Researcher: This site on the DivIVA domain-containing protein from Boudabousia mixes exposed hydrophobic side chains with acids and amides. How does a 70-residue minibinder cover the greasy parts without stranding the polar ones?

The target is MFSRVGSLRKGYSVAEVDAFLEEARAAYEGDSTEVDANTVLEKVFKEERGGYSRVEVDTTLDRLIAAFVKRDRADFVNRNGQQAWLDFVAERAATLYPRLLAEAGQRFPSPKRGYPGYRRSEVDEFMNVISAFFNDGSDLTANDVRTVVFRSARGSKAYDEAVVDAYLNRVLEVMLAVE

The starting binder is SEEEFEKILAEIEEAIITGKKELKKEFKGKDPKSKEYQKAKFEFKGLDYIKLKAAKVLKSAIKFENKLLQ

The predicted pose of the binder on its target:
Amino acid sequence: MFSRVGSLRKGYSVAEVDAFLEEARAAYEGDSTEVDANTVLEKVFKEERGGYSRVEVDTTLDRLIAAFVKRDRADFVNRNGQQAWLDFVAERAATLYPRLLAEAGQRFPSPKRGYPGYRRSEVDEFMNVISAFFNDGSDLTANDVRTVVFRSARGSKAYDEAVVDAYLNRVLEVMLAVE
Amino acid sequence: SEEEFEKILAEIEEAIITGKKELKKEFKGKDPKSKEYQKAKFEFKGLDYIKLKAAKVLKSAIKFENKLLQ
């Protein structure tokens, strides 16, 4: 299904990827409720030598996320109407604004003692890009959000990784609704 | 209905135009980098930009599905 990496390199566990994709297929076809867009977004695979190409698997996961978002939108519209969906998306976007309006360096908590975090200056710069997208319609894609990378930092120069990741996942959900 | 949806799109587009006019009027001569201005951009037009983007995606999805069913 996916290319394998060389035996000296690590890729995703073949068994875990195959099992998860079967669960996702069953959920998408309505045979299960175990997998939705958030489940795919949060999924972490063990790595193994000679495993599946991470790039190829990640690309497939991106397509799955988009498919679940489209299905959930169709279900929502069928139940609640088109205007309700538009209002829902706008309301979700509005929940992102408090952190966008916060002062640079103060948008997220520091990491727990002893843990590394994302460098505040780099996260804040990306937050400005997100703000321009929402306010000015500048170019930003779901893929840009999914693939953004921040340098590591510690202490007062860092934001907590889990809190930043959760926020960016919410941004991603809104972006997938508008793409 | 497609006619009803075009009305929704037109209302969103009109709201964006109105919001731009209100921003220009309210913030004439003021610092565009201020928190006050950034909050006003959100209130006057930013949410409507998001709604318009979502509406265009939804319109395209409906037309594609209709053509597949024809």

Modeller: Every structure and binding effect here is a model prediction, and experiments might show otherwise.

Researcher: Binder Q38 grazes target L101, S131 and N135, while binder K53 rests on target F133 and V178. How do Q38->Y and K53->M alter the interaction?

Modeller: The predicted interaction is greatly diminished. No reliable pose emerges, so neither mutation can be singled out.

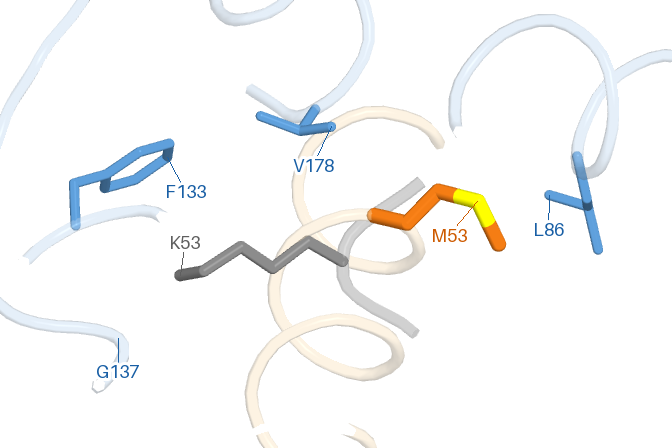
K53->M overlaid on the starting pose near target F133 and V178, with the old side chain gray, the new one orange and target residues blue. The close-ups each come from a single predicted structure, whose polar contacts are dashed; the text follows the consensus of the predictions, so the two can differ.

Researcher: Binder K35 hydrogen-bonds to the target's L101 backbone and touches its E103; binder L58 lies against target R73, V77 and Q82. Is binding gained or reduced with K35->Q, Q38->K and L58->I?

Modeller: Reduced, by prediction, and the placement is uncertain. Shortening K35 could cost its hydrogen bond, but the three effects are inseparable.

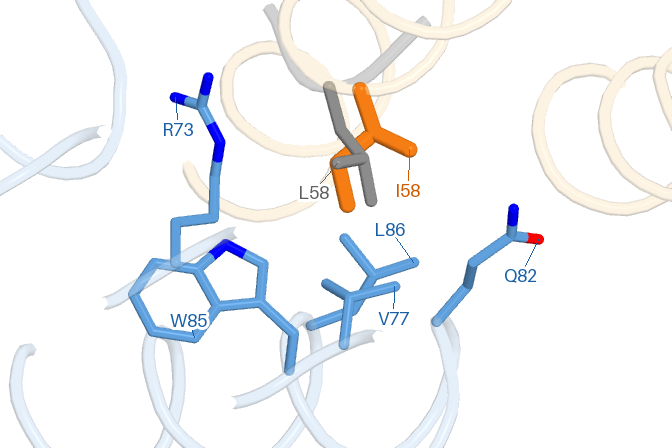
L58->I beside target R73, V77 and Q82.

Researcher: Binder K41 forms a salt bridge with target D136, G46 skims target Y97, F134 and N135, and L47 covers target A90 and A94. Which way do K41->E, G46->F and L47->Y push binding?

Modeller: Downward in the model, with no dependable pose. Charge repulsion at D136 or crowding by two new rings could be responsible.

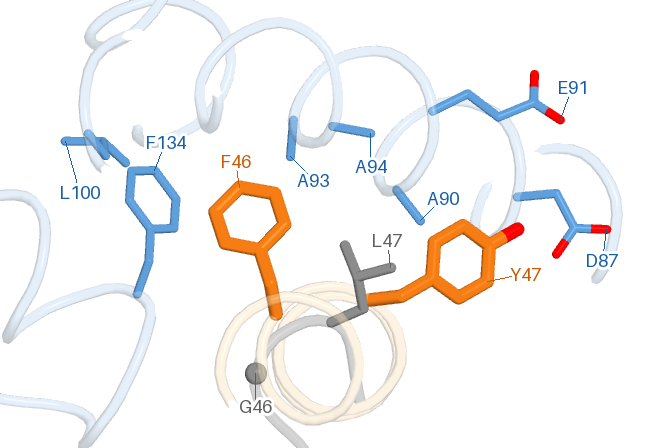
G46->F and L47->Y near target A90, A94 and F134.

Researcher: Binder Y49 leans on target N135 and D136. Binder K51 lies across target L86 and A90 and pairs with its D87. Are Y49->F and K51->L likely to be harmful?

Modeller: Yes, harm is predicted, and the docking is unresolved. Leucine cannot keep the salt bridge, though the lost tyrosine hydroxyl may also matter.

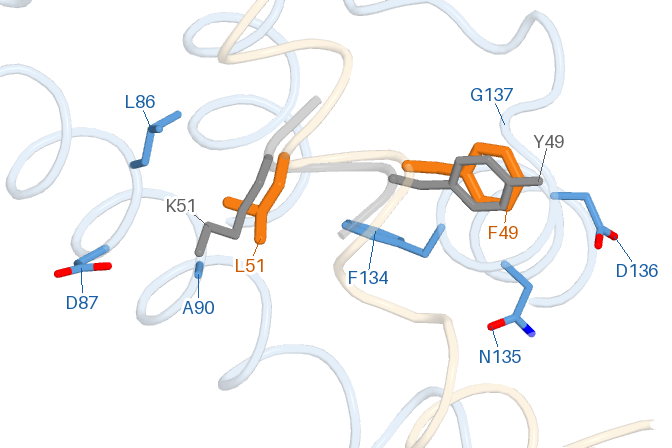
Y49->F and K51->L near target D87, N135 and D136.

Researcher: Binder F5 sits against target Q82, and binder K39 brushes target L101. What do F5->Y and K39->E do to the interaction?

Modeller: The computed interaction is diminished. Without a trustworthy pose, the contacts offer no explanation.

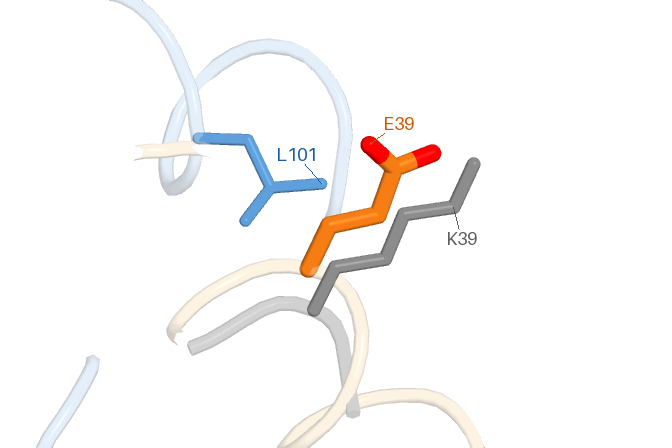
K39->E beside target L101.

Researcher: Binder F42 packs against target A94 and Y97. Does F42->K gain or lose binding?

Modeller: It loses a great deal of predicted binding and leaves no convincing pose. A charged, flexible chain is probably a poor substitute for a ring on this hydrophobic patch.

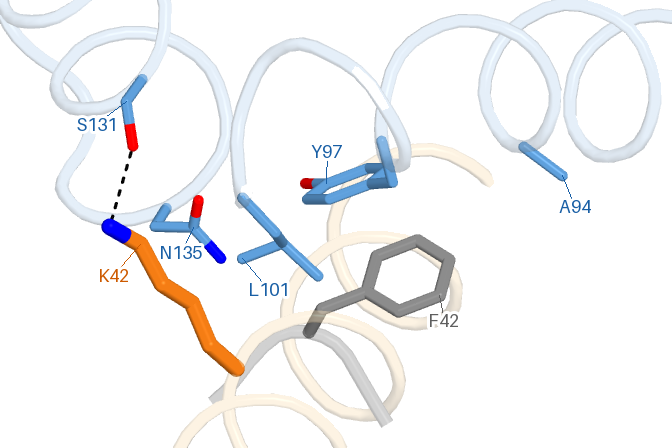
F42->K near target A94 and Y97.

Researcher: Binder L47 contacts target A90 and A94. In which direction does L47->W move binding?

Modeller: Steeply downward, the model says, with no settled placement. Those alanines bring the target helix close, perhaps leaving too little room for tryptophan or the earlier tyrosine.

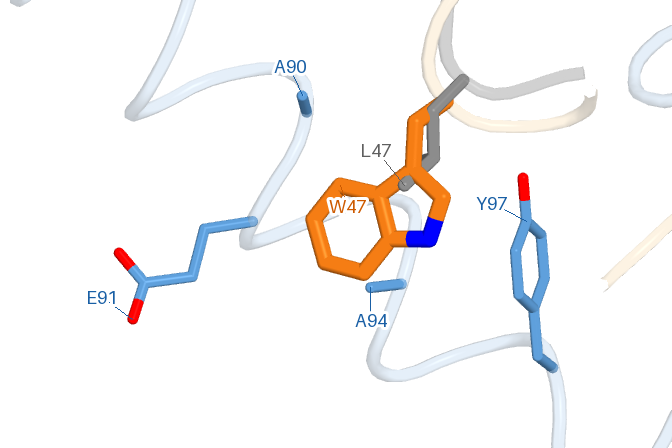
L47->W facing target A90 and A94.

Researcher: Binder I50 nestles against target A93 and F134, between the contacts of binder L47 and K53. Would L47->S, I50->L and K53->S hurt?

Modeller: Yes, a large loss is expected, and no pose is credible. The serines remove hydrocarbon surface while leucine reshapes position 50; any could contribute. The working design is still the starting binder.

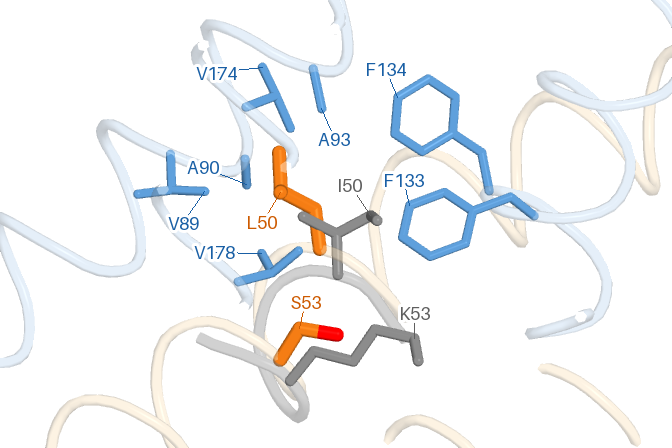
I50->L and K53->S overlaid on the starting pose near target A93, F133, F134 and V178.

Researcher: How does Y49->L, replacing the binder's ring against target N135 and D136, alter the interaction?

Modeller: The modelled interaction is enhanced, and this becomes the working design. L49 only grazes target F134 and N135, but binder K45 gains a hydrogen bond to the N135 backbone. A smaller side chain may let that neighbouring loop settle closer.

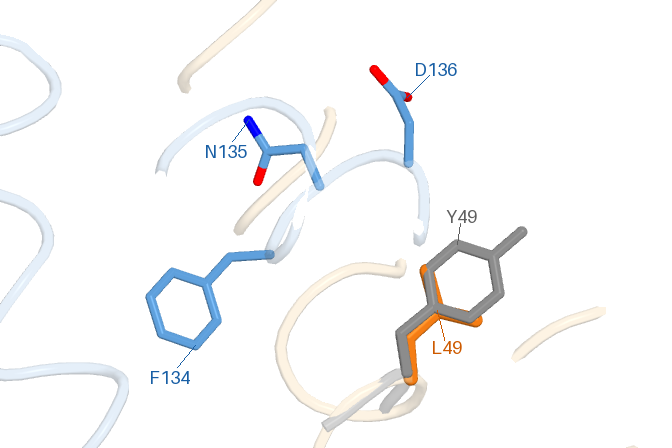
Y49->L beside target F134, N135 and D136.

Researcher: Binder K45 now has that bond and a salt bridge to target D136, while binder F5 still touches target Q82. Is binding gained or reduced with F5->L and K45->F?

Modeller: Gained, by prediction, so both are kept. F45 loses both polar links and just brushes target N135. However, L5 packs against target Q82, the backbones of binder L5 and S1 hydrogen-bond to it, and binder K35 bonds to the target's A102 backbone. These gains may outweigh the losses, though neither mutation is isolated.

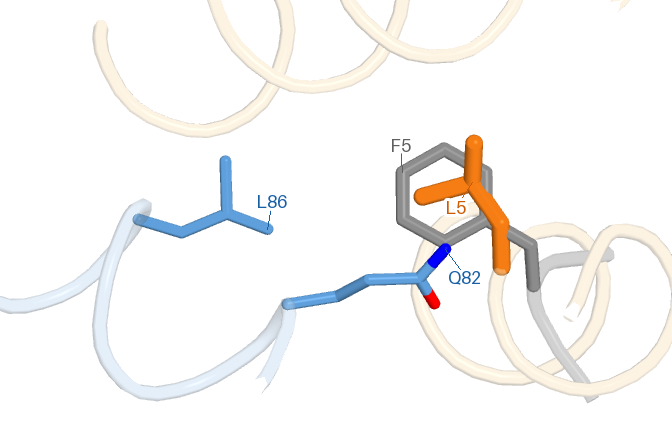
F5->L near target Q82 and L86.

Researcher: With binder L5 on target Q82 and binder F42 on target A94 and Y97, where do L5->E and F42->K push binding?

Modeller: Far downward in the prediction, with the pose undetermined. F42->K was already damaging alone, so this says little about position 5.

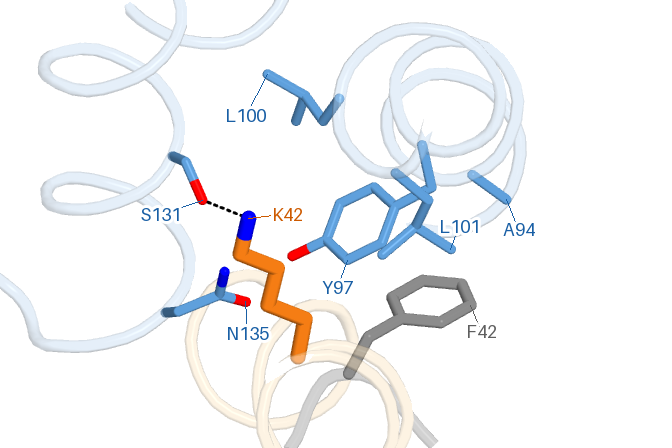
F42->K near target Y97, L100 and L101.

Researcher: Binder K39 now packs on target L101, I50 on target A93 and F134, and L58 on target R73, Q82 and W85. Are K39->Y, I50->V and L58->Q likely to be harmful?

Modeller: Yes, severely so in the model. Y39 and V50 keep the same partners. Q58 hydrogen-bonds to target R73 but leaves Q82 and W85. Binder F42 gains a backbone bond to target N135, while binder S1 loses its bond. The new polar links may not repay the thinner hydrophobic packing, but blame cannot be assigned.

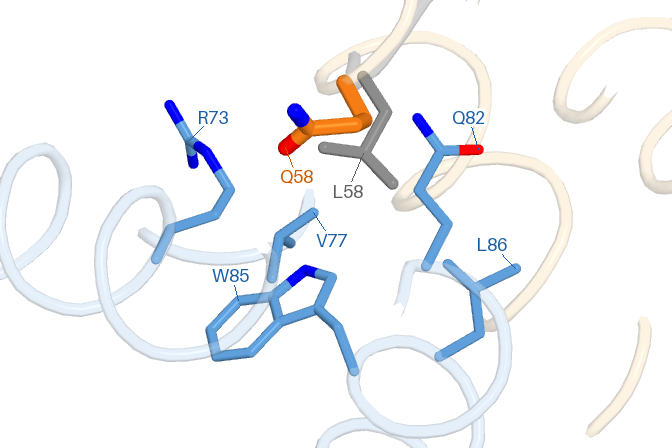
L58->Q near target R73, Q82 and W85.

Researcher: Binder K53 lies along target F133 and V178. How does K53->Y change the interaction?

Modeller: The predicted interaction is diminished. Tyrosine keeps both partners and adds target G137, yet binder K35 loses its bond to target A102. The rigid ring may shift the binder slightly, so an added contact need not help.

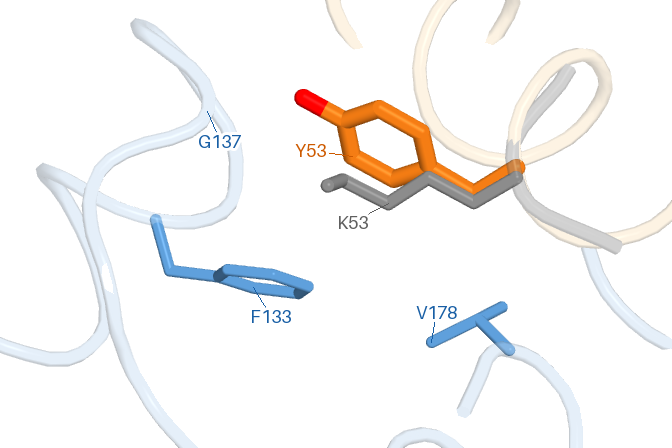
K53->Y against target F133, G137 and V178.

Researcher: Binder L5 both packs against and hydrogen-bonds to target Q82. Is binding gained or reduced with L5->E alone?

Modeller: Sharply reduced, as computed. E5 hardly reaches Q82, although binder I8 now packs there, and the hydrogen bonds from binder S1 and K35 disappear. Leucine's compact nonpolar shape probably seats this helix better than a charged side chain does.

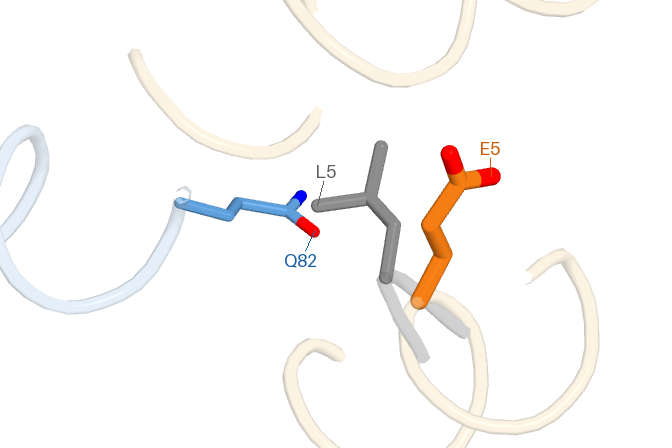
L5->E beside target Q82.

Researcher: Binder E4 skims target Q82, L47 now rests on target A94, and V57 meets target V178 and E179. Which way do E4->T, L47->P and V57->A push binding?

Modeller: Upward, by prediction, and all three are kept. T4 and A57 retain their partners, while P47 lightly touches target A90 and Y97. Binder F42 gains packing on target L100, L101 and F134. Smaller side chains may allow closer seating, and proline is often tolerated near a helix's start, but no single mutation earns the credit.

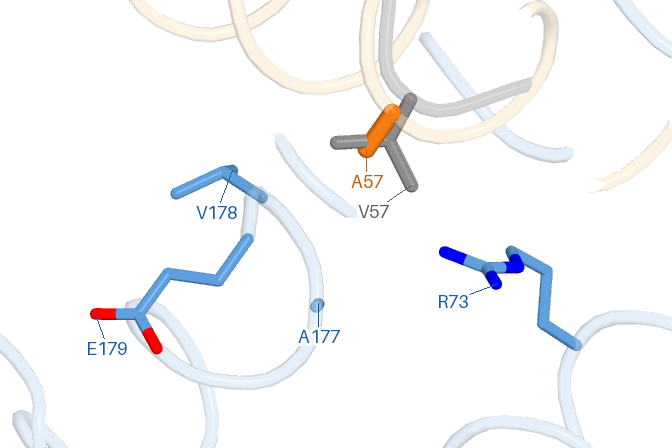
V57->A near target V178 and E179.

Researcher: Which design is best overall?

Modeller: That last variant, carrying E4->T, F5->L, K45->F, L47->P, Y49->L and V57->A. It is predicted to bind far better than the start, with a confidently modelled interface.

Its sequence is SEETLEKILAEIEEAIITGKKELKKEFKGKDPKSKEYQKAKFEFFGPDLIKLKAAKALKSAIKFENKLLQ

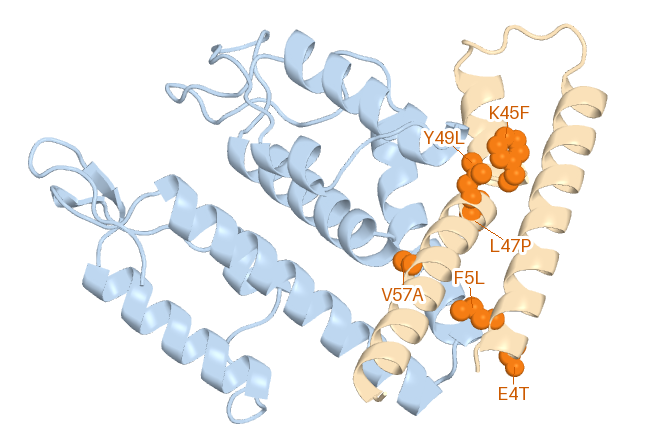
The final complex, with the target pale blue, the binder pale orange and the changed side chains as orange spheres.

Researcher: What does this target want from a binder?

Modeller: The predictions favor a hydrophobic centre: binder F42 against target Y97, L100, L101 and F134, and binder I50 against target V89, A93 and F134. Binder L58 covers target R73, V77 and Q82, although positions 50 and 58 change only in combinations. Leucine suits binder position 5 by target Q82, and position 49 by target N135.

The favored design keeps binder K41 and K51 paired with target D136 and D87, and binder K53 along target F133 and V178. It accommodates small residues at 47 and 57. The predictions argue against lysine at 42, glutamate at 5, tryptophan at 47 and tyrosine at 53.